Reshaping a minibinder against the enamine deaminase RidA

The target is RidA, an enamine deaminase from Alphaproteobacteria. Its site is a mostly helical surface bordered by loops, where hydrophobic side chains lie among polar and charged ones. The binder, 71 residues long, faces it with four strands and their loops. All structures here are computer models, and every effect on binding is predicted from them rather than measured.

Target sequence: MPLSRGVAAGGFIFVSGQLGFGPDGELVEGGVSVQTQKTLLNIEAILQQAGATLDDVVKVTGWLASETDFPLFNEVYGAFFKFSPPARSMVVSKLLIPGALVELEAVAVCKT

Starting binder: DSDEWEPDVIFQSKSSKISRFRKKDSNLTAVIMFQDGKYTLLLNNDDVKLSDDEIDFLYDLFEEEFDKLNQ

Structure prediction before any mutation:
Amino acid sequence: MPLSRGVAAGGFIFVSGQLGFGPDGELVEGGVSVQTQKTLLNIEAILQQAGATLDDVVKVTGWLASETDFPLFNEVYGAFFKFSPPARSMVVSKLLIPGALVELEAVAVCKT
Amino acid sequence: DSDEWEPDVIFQSKSSKISRFRKKDSNLTAVIMFQDGKYTLLLNNDDVKLSDDEIDFLYDLFEEEFDKLNQ
């Protein structure tokens, strides 16, 4: 696929949309709660390659497969962004990967 | 030693307990969730395999943190 997982530019790190893929290359089992956790951990892994953490995230954009998943998604999301949550946009949309319930992309500030 | 892993997120709702743990002096993060009678444990590094002893320690630490929170 013609894309980068993360791109650093202008003092920011742009993280491509991530899904809840586990170590076997499959979506983690356990519904939107577990997929949200793994999605955020995958974003964290990309940020760490650039010396940043989830605490450096200033913007999140997200897509949910179903509006009925939003309360559980939001519980898990809030646990990771408890103190200074980033700006956020969320919409319902069909996702490209079968079985995907959530996709998140992020923008972080570079940590220097 | 006993402070190898530190909690940095502790969240509880009516339906879920979630805690995130950081391994000292590393980028490794572990997240444990208890929801609907079921535990999950996830890492932020797909190439890492925790030993059975580390897994047991993390579950014990998880229970200890929520015991303190609920006292």

Each trial applies one or more replacements to the baseline, the best design so far, and is compared with it.

Trial 1 makes Thr40Pro, which is predicted to give a much worse binder. Thr40, on the fourth strand, only grazes the target's Val34 and Gln37, yet the variant cannot be placed reliably on the target. Proline lacks a backbone NH and may disrupt the strand.

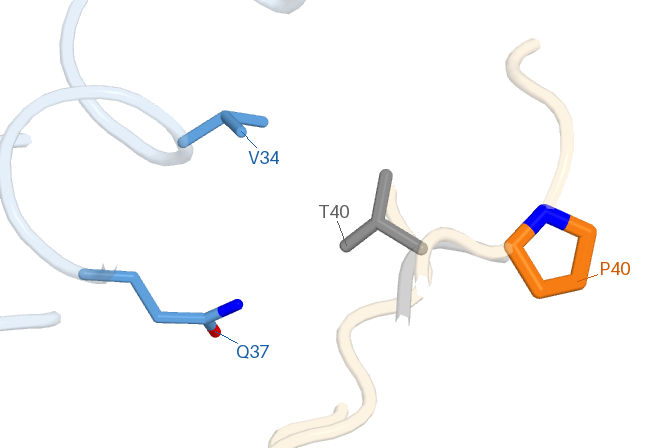
Thr40Pro beside the target's Val34 and Gln37, with the old side chain gray, the new one orange and target residues blue. Dashes in these pictures mark polar contacts in a single prediction; the description keeps to bonds found in a majority of the models.

In trial 2, Met33Leu enhances predicted affinity and enters the baseline. On the third strand, methionine rests against the target's Ser33 and Gln37, whereas leucine rests against Ser33 and Val34. The binder's Val31 gains a backbone hydrogen bond to target Gln37 and its Thr40 meets Val34, although its Arg20 loses a salt bridge to target Glu44. The more compact leucine probably lets the strand settle closer.

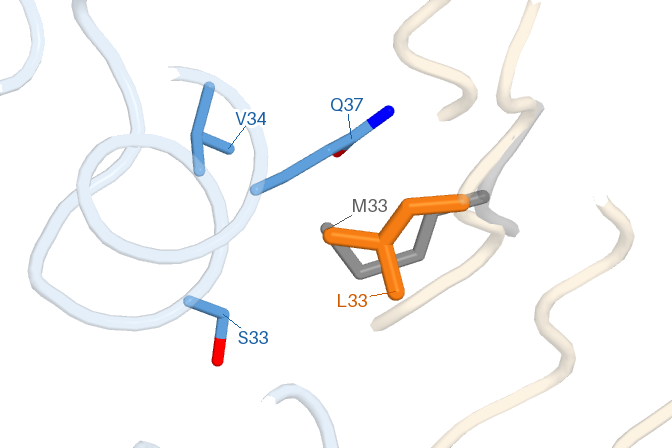
Met33Leu with the target's Ser33, Val34 and Gln37.

With Leu33His and Asp46Ile introduced in trial 3, predicted affinity falls steeply. No dependable binding arrangement emerges. The pair puts a polar ring where leucine met the target's Val34, and removes a loop aspartate's salt bridge to target Lys38. Either could be responsible.

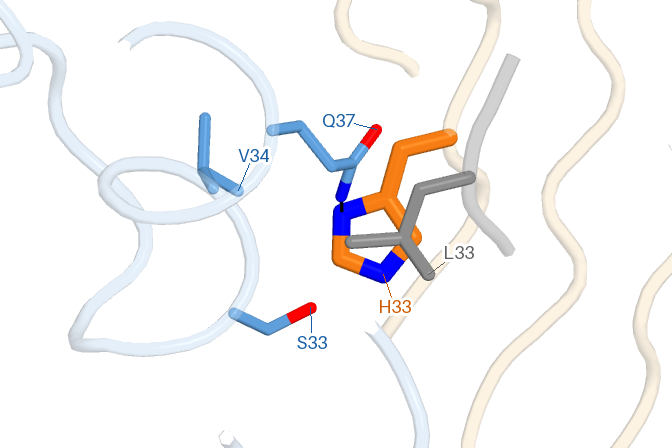
Leu33His with the target's Ser33, Val34 and Gln37.

Trial 4 combines Phe11Asn and Ile18Met, making a worse binder in the prediction. On the first strand, position 11 keeps the target's Ala79 but lets go of Glu75. On the second, position 18 shifts from the target's Val76 and Ala79 to Ala79 and Phe80. Poorer hydrophobic cover of this helix is a plausible cause.

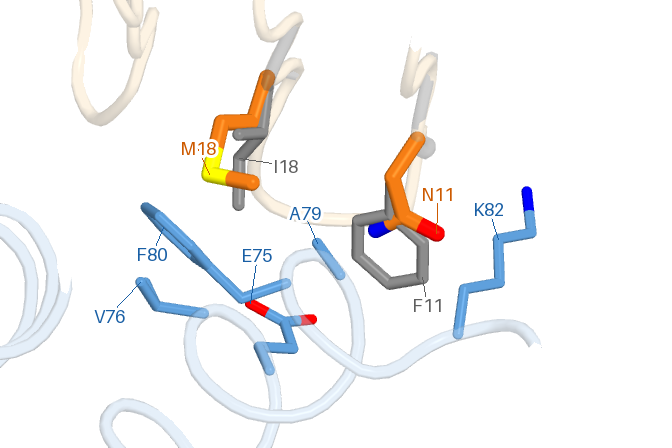
Phe11Asn and Ile18Met near the target's Glu75, Val76, Ala79 and Phe80.

In trial 5, Arg20Gln, Asn27Met and Leu42Arg together sharply reduce predicted affinity. The variant's position on the target is uncertain. Asn27, in a loop, had a backbone hydrogen bond to target Gln48, and Leu42, on the fourth strand, lay against target Gln37 and Lys38. Arginine beside that lysine may be repelled, but its effect is not isolated.

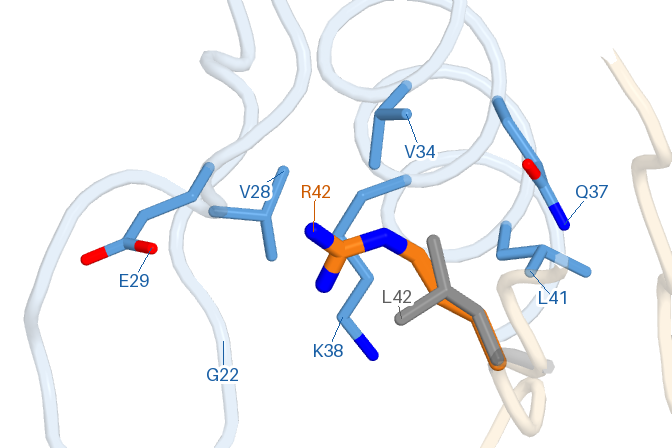
Leu42Arg, laid onto the earlier design's pose, near the target's Gln37, Lys38 and Leu41.

With Ile32Val in trial 6, predicted affinity holds about steady. Both side chains suit a strand and merely brush the target's Gln37, so the missing methyl group seems to matter little. The baseline keeps isoleucine.

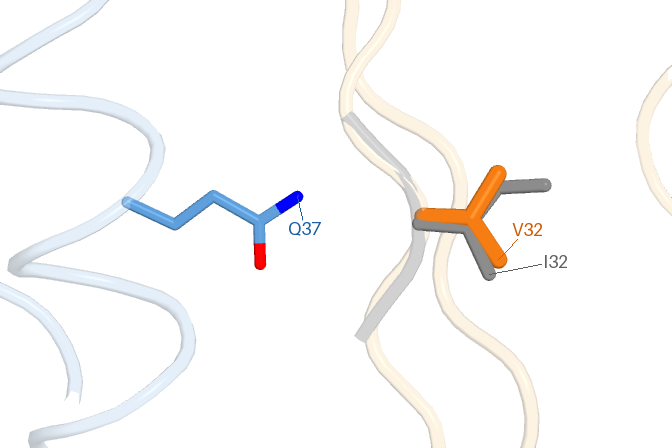
Ile32Val beside the target's Gln37.

Trial 7 brings Ile18Arg, Arg20Asn and Leu43Tyr, and the modelled binder is much worse. It finds no convincing fit. Ile18 had covered the target's Val76 and Ala79, a greasy patch that probably suits a charge poorly. Leu43 had bonded to target Lys38 through its backbone, and the blame cannot be divided among the replacements.

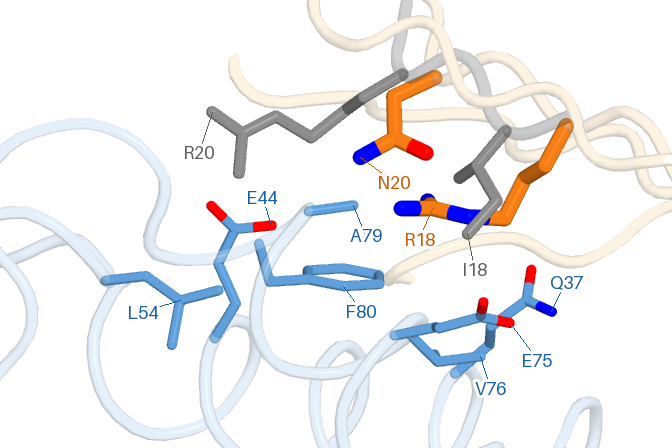
Ile18Arg and Arg20Asn near the target's Glu44, Val76, Ala79 and Phe80.

In trial 8, Leu33Met with Leu42Phe reduces predicted affinity. The phenyl ring reaches further, adding the target's Pro23, Val28 and Val34. Meanwhile the binder's Thr29 loses target Leu41 and Glu44, and its Val9 loses Ala79. The bulkier pair may shift the sheet, so added contacts in one place cost others elsewhere.

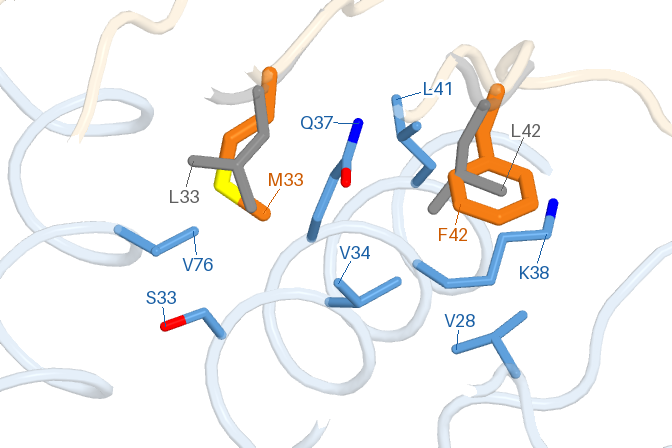
Leu42Phe and Leu33Met near the target's Val28, Ser33, Val34, Gln37 and Lys38.

With Asp46Lys in trial 9, computed affinity drops a long way. The lysine still lies against the target's Pro23, but the salt bridge to Lys38 is gone. Since this replacement comes alone, it points to the value of a negative charge here: attraction has probably become repulsion.

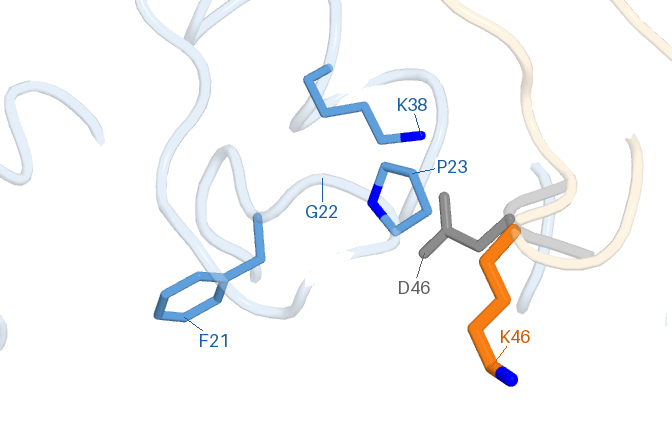
Asp46Lys with the target's Pro23 and Lys38.

Trial 10 makes Leu42Val, predicted to give a far worse binder. Valine touches the target's Leu41 instead of Gln37 and Lys38. The binder's Thr29 also loses Leu41, and its Val31 loses the backbone bond to Gln37. Hydrophobicity alone seems insufficient, and leucine's length and shape probably keep the neighboring strand seated.

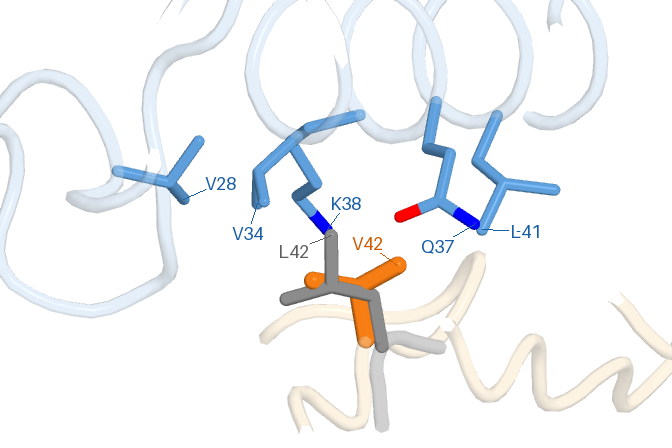
Leu42Val with the target's Gln37, Lys38 and Leu41.

In trial 11, Arg22Leu, Leu42Val and Leu43Ser greatly reduce predicted affinity. Position 22, on the second strand, gives up its salt bridge to target Glu44, while Ser43 preserves the backbone bond to target Lys38. Valine repeats its shift to target Leu41. Because it was so costly alone, this trial says little about its companions.

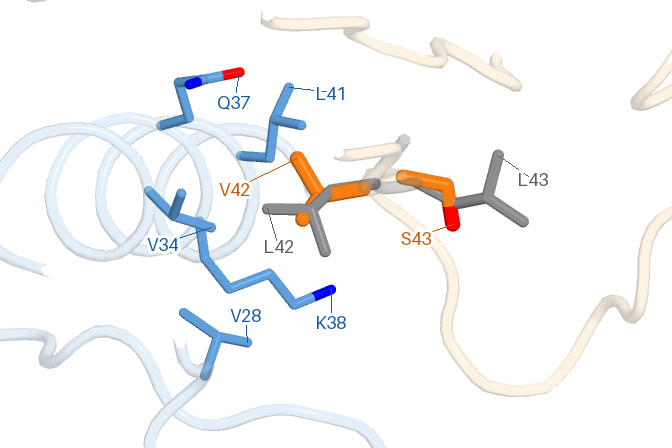
Leu42Val and Leu43Ser near the target's Gln37, Lys38 and Leu41.

With Asn44Asp and Asp46Glu in trial 12, modelled affinity plunges. No trustworthy complex is obtained. The binder's Asn44 had hydrogen-bonded to the target's Glu44 and Gln48. Aspartate cannot donate such bonds from its charged side chain and may repel that glutamate, while the longer Glu46 may fit less well against target Lys38.

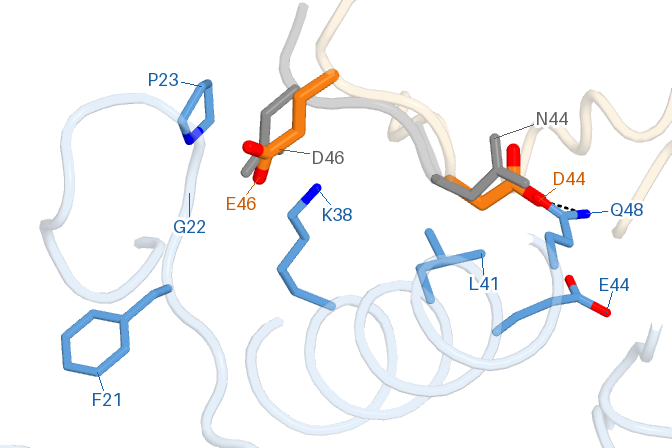
Asn44Asp and Asp46Glu near the target's Pro23, Lys38, Glu44 and Gln48.

Trial 13 pairs Val9Thr with Arg20Ile, making a better binder in the prediction, and both join the baseline. Arg20 had only skimmed the target's Glu44, Leu54 and Phe80, whereas isoleucine packs against Phe80. Thr9 holds target Ala79 more loosely than valine did. The new hydrophobic contact is the likelier source of the gain, though neither replacement is tested alone.

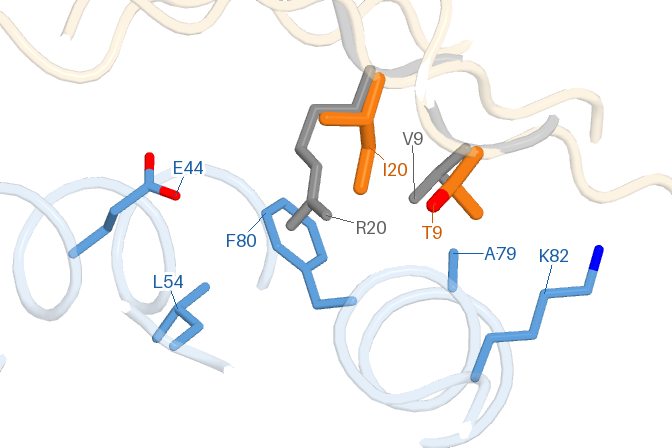
Arg20Ile and Val9Thr near the target's Glu44, Ala79, Phe80 and Lys82.

In trial 14, Ser16Val, Val31Ser and Gln35Glu enhance predicted affinity, and all are carried forward. Ser31 gives up the target's Phe80 but adds a side-chain hydrogen bond to Gln37. The binder's Leu33 now also reaches target Gln37 and Val76. Glu35 keeps the bond to target Ser33, while Val16, in a loop, forfeits one to Glu75. A small polar residue at 31 may allow a closer fit, but the credit belongs to the set.

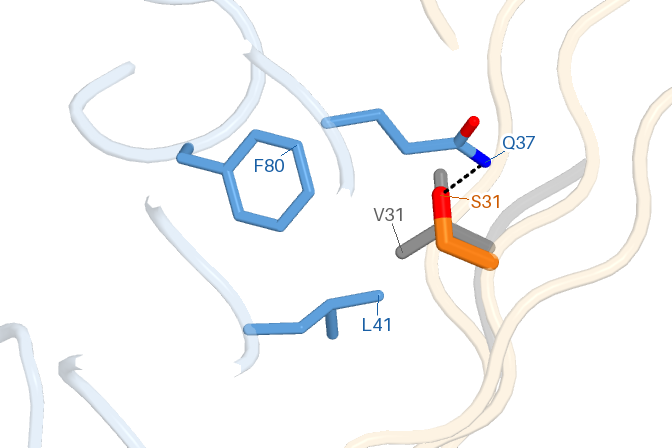
Val31Ser with the target's Gln37, Leu41 and Phe80.

With Thr9Tyr and Leu33Gly in trial 15, predicted affinity falls. Tyrosine lies against the target's Ala79 and Lys82, but glycine abandons leucine's packing on the target's Ser33, Gln37 and Val76. The binder's Ser31 also loses its backbone bond to Gln37. The vacated space probably outweighs anything the ring adds.

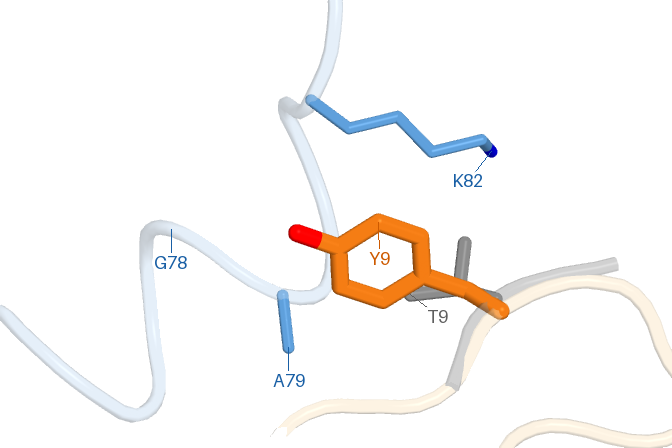
Thr9Tyr near the target's Ala79 and Lys82.

Trial 16 combines Ile20Arg, Ser31Leu and Leu42Tyr, and the computed binder is much worse. Arg20 trades the target's Phe80 for a salt bridge to Glu44, which the binder's Arg22 then lacks. Leu31 reaches Phe80 but cannot make serine's side-chain bond to target Gln37. Tyr42 leaves Gln37 and extends to target Pro23 and Val28. As with Phe42, the binder's Thr29 loses target Leu41, suggesting again that a ring displaces the sheet.

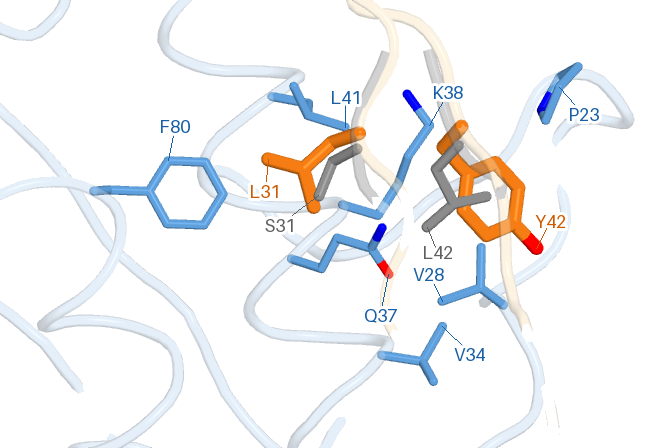
Leu42Tyr and Ser31Leu near the target's Pro23, Val28, Gln37, Lys38 and Phe80.

The best design is that of trial 14, carrying Val9Thr, Ser16Val, Arg20Ile, Val31Ser, Met33Leu and Gln35Glu. It is predicted to bind far better than the starting design, and its interface is modelled with confidence.

Final binder: DSDEWEPDTIFQSKSVKISIFRKKDSNLTASILFEDGKYTLLLNNDDVKLSDDEIDFLYDLFEEEFDKLNQ

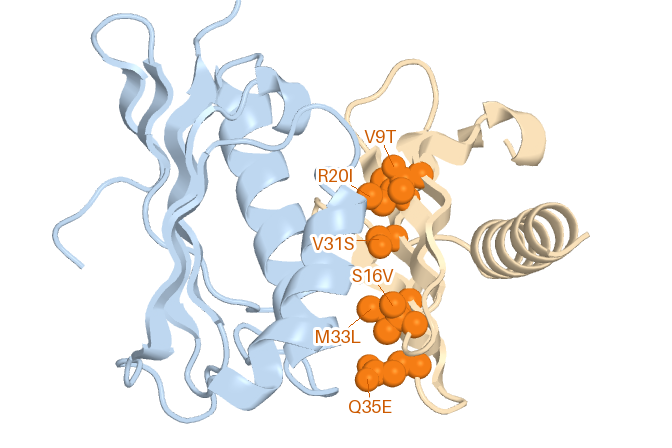
The whole final complex, with the target pale blue, the binder pale orange and side chains that differ from the start as orange spheres.

For this target, the predictions favor well-fitted hydrophobic side chains along the binder's sheet. Leu33 covers the target's Ser33, Gln37 and Val76, and Leu42 lies on Gln37 and Lys38. The binder's Phe11, Ile18 and Ile20 cover the target helix bearing Val76, Ala79 and Phe80.

Around them, the favored design places matched polar partners. Its Asp46 pairs with target Lys38, its Arg22, Thr29 and Asn44 with target Glu44, its Asn27 and Asn44 with Gln48, its Ser13 and Ser15 with Glu75, and its small Ser31 with Gln37. The models argue most directly against proline at binder position 40, valine at 42 and lysine at 46. Less certainly, because they come in combinations, they disfavor rings or arginine at 42, histidine or glycine at 33, a charge at 18 and an acid at 44.